User: The target is the sulfurtransferase TusD from Buchnera aphidicola subsp. Schizaphis graminum.

Target sequence: MNYTVLVTGSAYGTQNASTAFLFCQSLIKMSHILNSVFFYCDGVLNANNFNKPSVDEFDLLSAWKQLNEKNKVKLYVCVSAASRRGVIEDEKISNTKIKNGNFASFFQSSGLLELAYSIKISDRIIQF

Starting nanobody, numbered sequentially along the chain: EVKLVESGGGLVQPGGSLRLSCAASGFTDNNLYMAWYRQTPGKQRDLVADIAPNGIADYGDSVKGRFTISRDNTKNTVYLQMNSLKPEDTAVYYCTAEEFYVYNPGGGTESWGQGTQVTVSS

Co-folded model of the target and the binder:
């Protein structure tokens, strides 16, 4: 089955995002198709590259990195929600990227059109 | 422990083709990420291509359109089809694999093959 997962909870302080990651891993192990994970509302805080868990906390940033890089799952972040919450992409000036943002490179900024497309091609939509 | 057995390297003329194979065994989960790297003497290893458990693949810029990575789920084998070979493709090619761990994300163990020489020369 084809899935889209929505994440509205922040990286820490709630269980929404960690539960969402474990669900994504379970989908992949069961040979389901995970089309994308879409982050909006407070979920955009998952994309903050400066998140630093303590040694005894679940390392959620590394978890999303693994999902993107090794499982090739697209991680879309609502750009307006991210900007409003201080999660800012690096600037581009004359095709040169200035490393002044805190938006982790394995996430992609996106609008509602990408979410709508992911929903259109999915059999199931699960929100966390 | 994941074990990787590489084959298919050799000497070929420019414009020729080779197909590299990498058979994986000893893994505990079918979520095996696999990749090909290459290294020339005195240089860093470069990612050539990688493939996720679901078959989605990516390529290094210098090989896009010429190389194709694929996997055979029934044999747990990954292939690198190399077409239109150039002298600059001469390198030792290494197969790599990584298993995912649910309880320690990002802490998977990367395994490497011993490498196979590809030489593209007149």
């Amino acid at each position: 089955m084809n899935y889209t997962v929505l994440v509205t909870g922040s990286a820490y302080g709630t269980q929404n995002a960690s539960t969402a990651f474990l669900f994504c891993q379970s989908l992949i192990k069961m040979s389901h198709i995970l089309n994308s994970v879409f982050f909006y509302c407070d979920g955009v805080l998952n994309a903050n590259n400066f998140n630093k868990p303590s040694v005894d906390e679940f390392d959620l940033l590394s978890a999303w990195k693994q999902l993107n890089e090794k499982n090739k799952v697209k991680l879309y972040v609502c750009v307006s929600a991210a900007s409003r919450r201080g999660v800012i992409e690096d600037e581009k000036i004359s095709n040169t990227k200035i490393k002044n943002g805190n938006f982790a490179s394995f996430f992609q900024s996106s609008g509602l059109l990408e979410l709508a497309y992911s929903i259109k091609i999915s059999d199931r939509i699960i929100q966390f | 422990e994941v074990k990787l057995v590489e084959s298919g390297g050799g000497l070929v003329q420019p414009g020729g083709s080779l197909r590299l194979s990498c058979a994986a065994s000893g893994f505990t989960d079918n979520n095996l990420y696999m990749a090909w790297y290459r290294q020339t003497p005195g240089k860093q290893r470069d990612l050539v291509a990688d493939i996720a458990p679901n078959g989605i693949a990516d390529y290094g810029d210098s090989v896009k359109g010429r190389f194709t990575i694929s996997r055979d789920n029934t044999k747990n084998t990954v292939y690198l089809q190399m077409n239109s070979l150039k002298p600059e493709d001469t390198a030792v090619y290494y197969c790599t694999a990584e298993e995912f761990y649910v309880y320690n994300p990002g802490g998977g163990t990367e395994s490497w093959g011993q490498g196979t020489q590809v030489t593209v020369s007149s």

All structures and effects on binding here come from computation rather than experiment.

The binder's E99, in CDR3, has no steady contact with the target. Is E99D a neutral change for binding?

Reply: Yes, it is predicted to be neutral. D99 only grazes the target's Q66, so shortening this acidic side chain probably matters little. The starting design remains the parent.

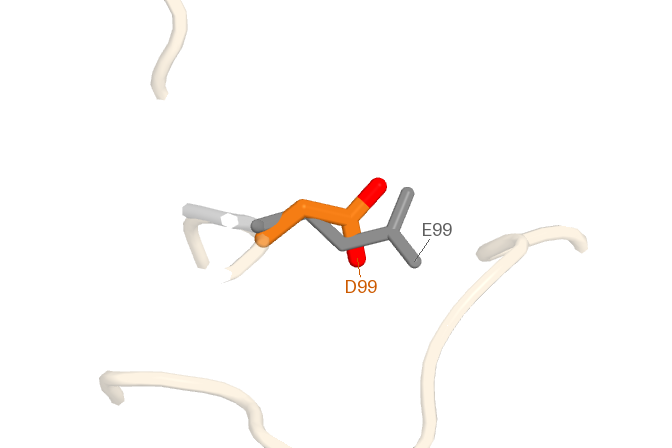
Close-up of E99D, with the old side chain in gray and the new in orange; target residues, otherwise blue, are too distant to be drawn. Dashes in these pictures mark polar contacts in a single prediction; the discussion ignores those that don't recur across predictions.

User: F100, also in CDR3, rests against the target's Q66, K70 and N71. Say we put F100T into the binder: gain, loss or no real change?

Reply: A predicted gain, and this mutant becomes the parent. T100 still lies against the target's K70 and N71, and now hydrogen bonds to N71, while its backbone bonds to Q25 and Q66. A small polar residue likely suits this amide-rich patch better than a bulky ring.

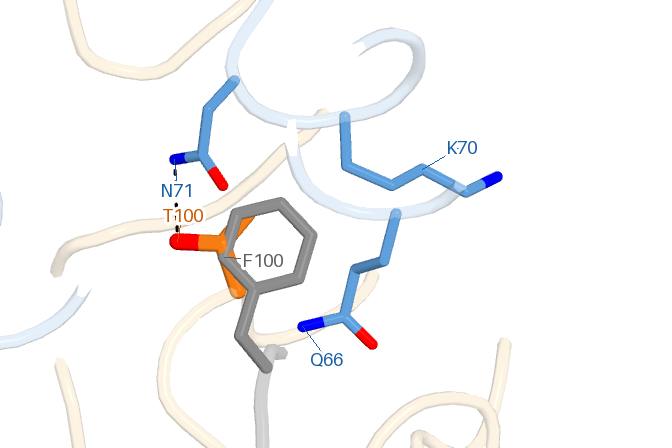
F100T with the target's Q66, K70 and N71.

User: In the parent, P53 brushes the target's K70 and N71, Y101 lies against its Q25 and K29, and the G106 backbone hydrogen bonds to its Q66. Does P53Y/Y101L/G106R reduce the binder's hold?

Reply: No, the modelled hold is about the same, and the parent stays. Y53 finds no steady partner, L101 meets the target's I28 and K29, and R106 bonds to the backbone of its V55. The binder shifts, bringing its Y103 against the target's F21 and F58 while its P105 leaves F58 and A63. Gains and losses may cancel.

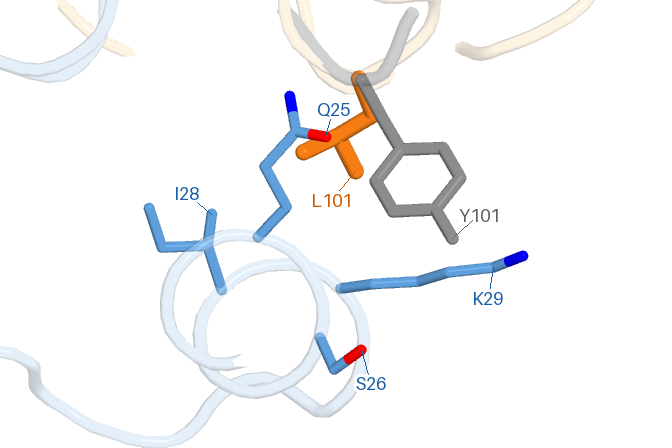
Y101L with the target's Q25, S26, I28 and K29.

User: The binder's D29 forms a salt bridge with the target's K29, P53 skims its K70 and N71, and V102 skims its Q25 and Q66. How does D29F/P53Y/V102I change binding?

Reply: It leaves predicted binding much as it is, so the parent is kept. F29 loses the salt bridge, and I102 remains marginal. In a shifted pose, Y53 sits against the target's I28 and N71 and hydrogen bonds to the backbone of its H32 and L34, which may offset the lost charge pair.

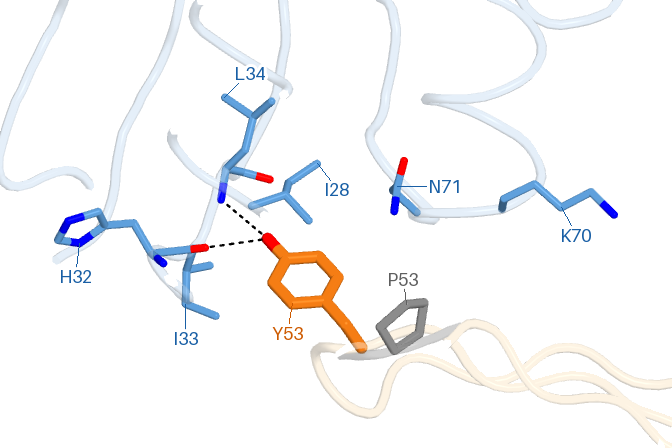
P53Y with the target's I28, H32, I33, L34, K70 and N71.

User: T109, late in CDR3, makes no lasting target contact. Is the T109L mutant a stronger binder than the parent, or a weaker one?

Reply: A slightly weaker one in the prediction, so it is set aside. L109 does not engage the target either, but contacts rearrange along the loop, and the binder's T100 loses its backbone bond to the target's Q25. The effect is probably indirect.

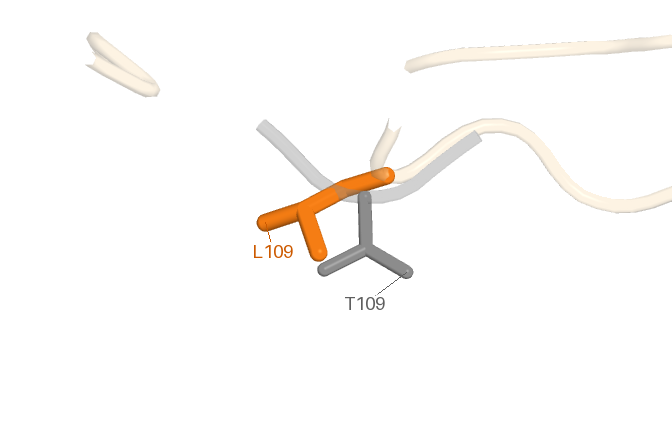
T109L, with no target residue near enough to be drawn.

User: N31, in CDR1, lightly touches the target's I28 and K29. Could N31H give the binder a tighter hold?

Reply: No, the computed hold stays similar, and the parent is unchanged. H31 hydrogen bonds to the target's S31, and the binder's Y103 reaches the target's L22 and F58. However, the binder's T100 and G106 lose their backbone bonds to the target's Q66, perhaps an even trade.

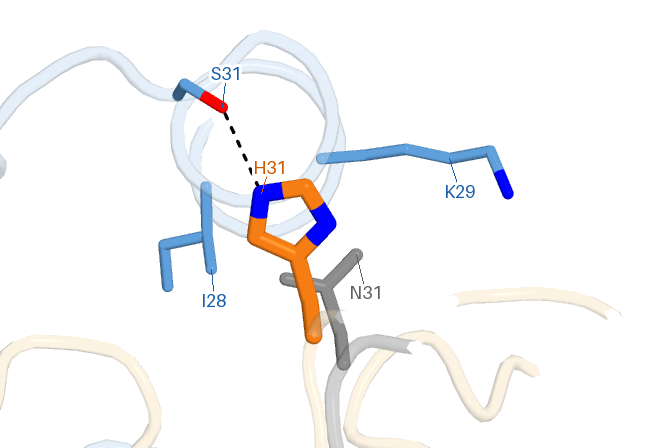
N31H with the target's I28, K29 and S31.

User: The parent's N31, P53 and V102 make only glancing contacts, respectively with the target's I28 and K29, K70 and N71, and Q25 and Q66. Is N31H/P53Y/V102P neutral?

Reply: No, it is predicted to be beneficial, and all three mutations are carried forward. H31 nestles against the target's I28 and K29 and hydrogen bonds to both backbones and to S31. Y53 only grazes the target's S31, and P102 its Q25. The binder's Y103 settles onto the target's F21 and F58 and makes a backbone bond to Q25, as the binder's P105 withdraws.

Proline may stiffen CDR3 in a useful shape. Still, V102P has not appeared alone and N31H alone is neutral, so the credit belongs to the combination.

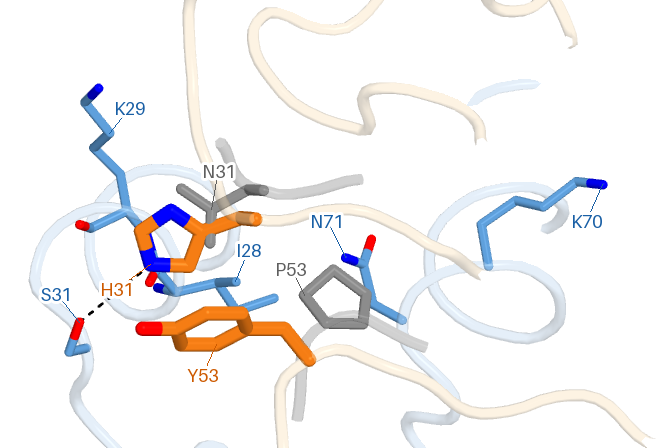
N31H and P53Y with the target's I28, K29, S31, K70 and N71.

User: Say we replace that proline, which scarcely reaches the target's Q25, making P102N. Gain, loss or no real change?

Reply: A predicted loss, so P102 stays. N102 hydrogen bonds to the target's K29, but the binder's D29 loses its salt bridge to that lysine. The bonds from H31 to the target's S31 and from T100 to its N71 also go. This fits the idea that proline contributes through loop shape.

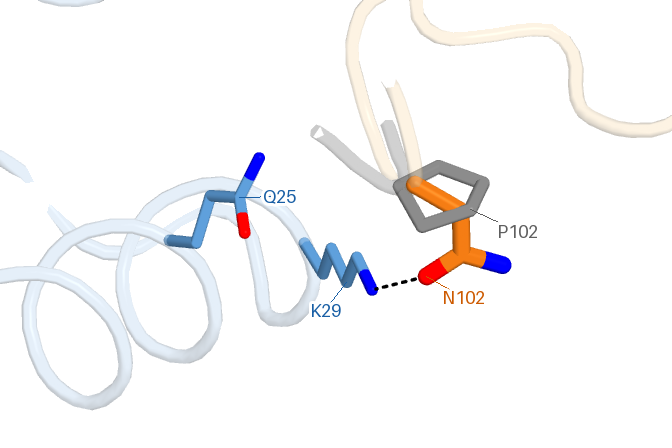
P102N with the target's Q25 and K29.

User: A57, in CDR2, just brushes the target's K72. Does A57Y reduce the hold?

Reply: Yes, the modelled hold is reduced, and the mutation is dropped. Y57 has no steady target contact. Farther away, the binder's H31 loses its bond to the target's S31, and its Y103 leaves the target's S62. The local contacts do not explain these effects.

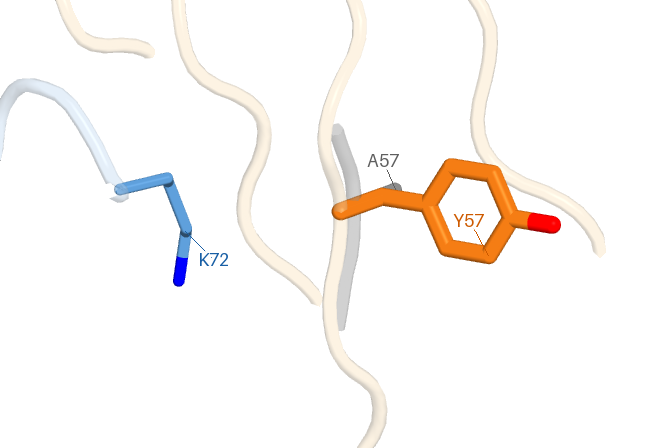
A57Y with the target's K72.

User: The binder's L32 has no stable target contact, Y101 lies against the target's Q25 and K29, and P102 grazes that Q25. Briefly, how does L32A/Y101L/P102K change binding?

Reply: It erodes predicted binding, and the parent stands. A32 makes no steady contact, L101 touches the target's Q25, I28 and K29, and K102 hardly reaches Q25. The binder loses D29's salt bridge to the target's K29 and H31's bond to that residue's backbone. Removing proline is a plausible cause, given P102N, but this mutant cannot separate the three changes.

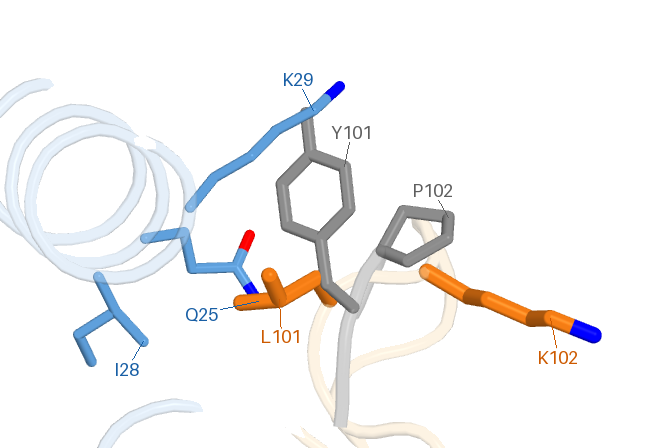
Y101L and P102K with the target's Q25, I28 and K29.

User: The binder's Y103 lies across the target's F21, F58, S62, A63 and Q66. Its backbone hydrogen bonds to Q25, and it also bonds to the backbone of A63. Is Y103M stronger or weaker than the parent?

Reply: Weaker, by prediction, so Y103 is retained. M103 keeps only the contacts with the target's F21, A63 and Q66, with neither hydrogen bond, and the binder's H31 loses its contacts with the target's I28 and S31. A thin, flexible side chain probably covers this broad patch less well than an aromatic ring.

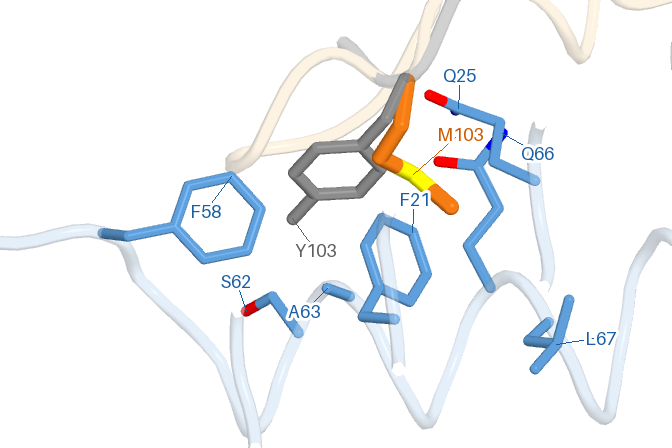
Y103M with the target's F21, Q25, F58, S62, A63, Q66 and L67.

User: The binder's H31 rests on the target's I28 and K29, bonding to their backbones and to S31. Could H31Y tighten the hold?

Reply: No, the predicted hold is far looser, and H31 stays. Y31 keeps only the packing and backbone bond with the target's K29. The binder also loses D29's salt bridge and T100's bonds to the target's Q25 and N71. Histidine's compact ring, with two nitrogens available for hydrogen bonding, likely fits a site where the longer tyrosine cannot sit the same way.

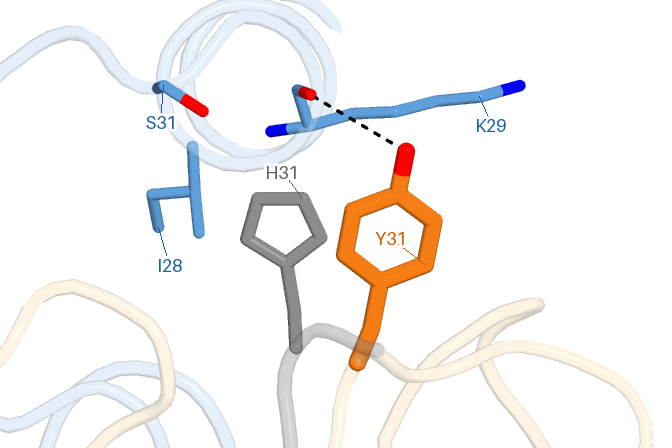
H31Y with the target's I28, K29 and S31.

User: The parent's Y101 still lies against the target's Q25 and K29. Is Y101L on its own a neutral change?

Reply: No, it is computed to be beneficial, and this mutant becomes the parent. L101 keeps both contacts and adds the target's I28, whose aliphatic side chain probably pairs well with leucine. That apparently outweighs losing H31's bonds to the target's K29 and S31 and T100's to its Q25. The earlier mutants containing Y101L show no gain, so accompanying mutations or a different parent can hide a useful change.

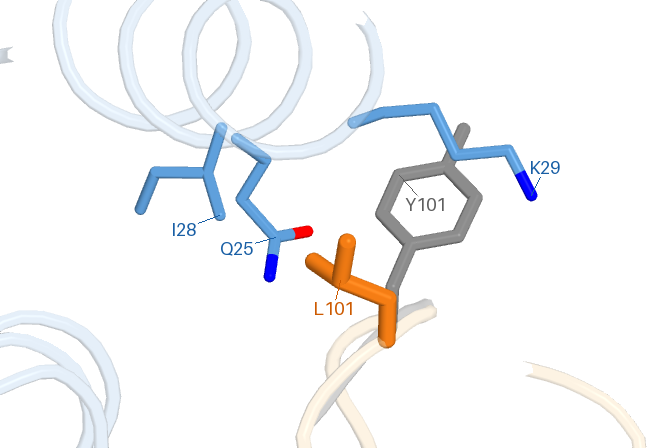
Y101L with the target's Q25, I28 and K29.

User: The binder's D29 pairs with the target's K29, and N30 has no steady contact. Y103 covers the target's F21, F58, S62, A63 and Q66, with hydrogen bonds to Q25 and A63. Say we introduce D29F/N30S/Y103F: gain, loss or no real change?

Reply: No real change is predicted, so the parent is kept. F29 gives up the salt bridge, S30 skims the target's S31, and F103 covers the same five residues without the hydrogen bonds. The binder's H31 leaves the target's I28 and K29, while Y53 reaches I28 and bonds to the target backbone at H32 and L34. The ring at 103 may matter more than its hydroxyl, though Y53 could be compensating.

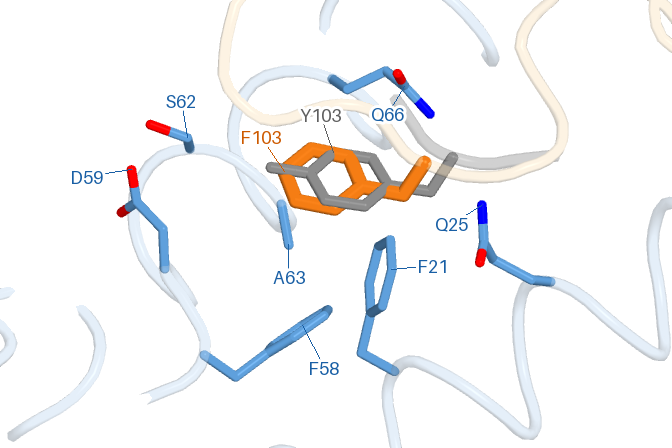
Y103F with the target's F21, Q25, F58, D59, S62, A63 and Q66.

User: Which design comes out best overall?

Reply: The N31H/P53Y/F100T/Y101L/V102P mutant. Its predicted binding is far better than the starting design's, with moderate confidence in the modelled interface.

Final sequence: EVKLVESGGGLVQPGGSLRLSCAASGFTDNHLYMAWYRQTPGKQRDLVADIAYNGIADYGDSVKGRFTISRDNTKNTVYLQMNSLKPEDTAVYYCTAEETLPYNPGGGTESWGQGTQVTVSS

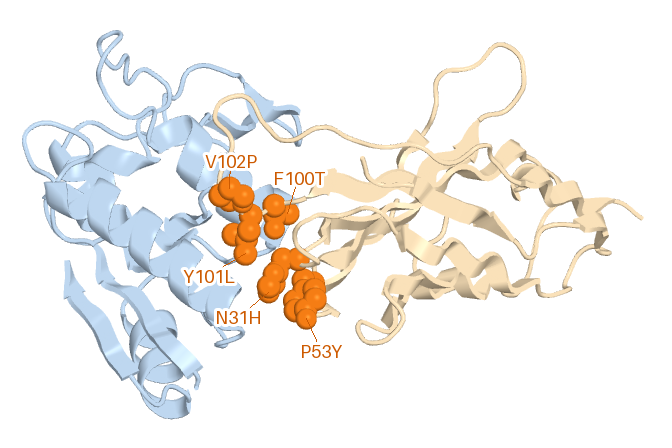
The whole final complex, with the target in pale blue, the binder in pale orange and side chains that differ from the start as orange spheres.

User: What does this target want from a binder?

Reply: In CDR3, the predictions favor a small polar threonine at 100 beside the target's K70 and N71, leucine at 101 against its Q25, I28 and K29, and an aromatic ring at 103 across its F21, F58 and A63. They favor proline at 102, probably for loop shape. In CDR1, they prefer histidine to tyrosine at 31, beside the target's I28 and K29, although histidine's gain over asparagine appears only together with P53Y/V102P. The separate value of Y53 is unresolved.

Acidic binder residues meet the target's lysines: D29 pairs with K29, E98 with K70, and D50 and D58 with K72. Only D29 is varied, and its replacement is tolerated in two combinations. The binder's Y33, A52, N54 and I56 complete the contacts along the target's K70 to K72.

The predictions argue most strongly against tyrosine at binder position 31, and also against methionine at 103, replacing the proline at 102, tyrosine at 57 and, slightly, leucine at 109.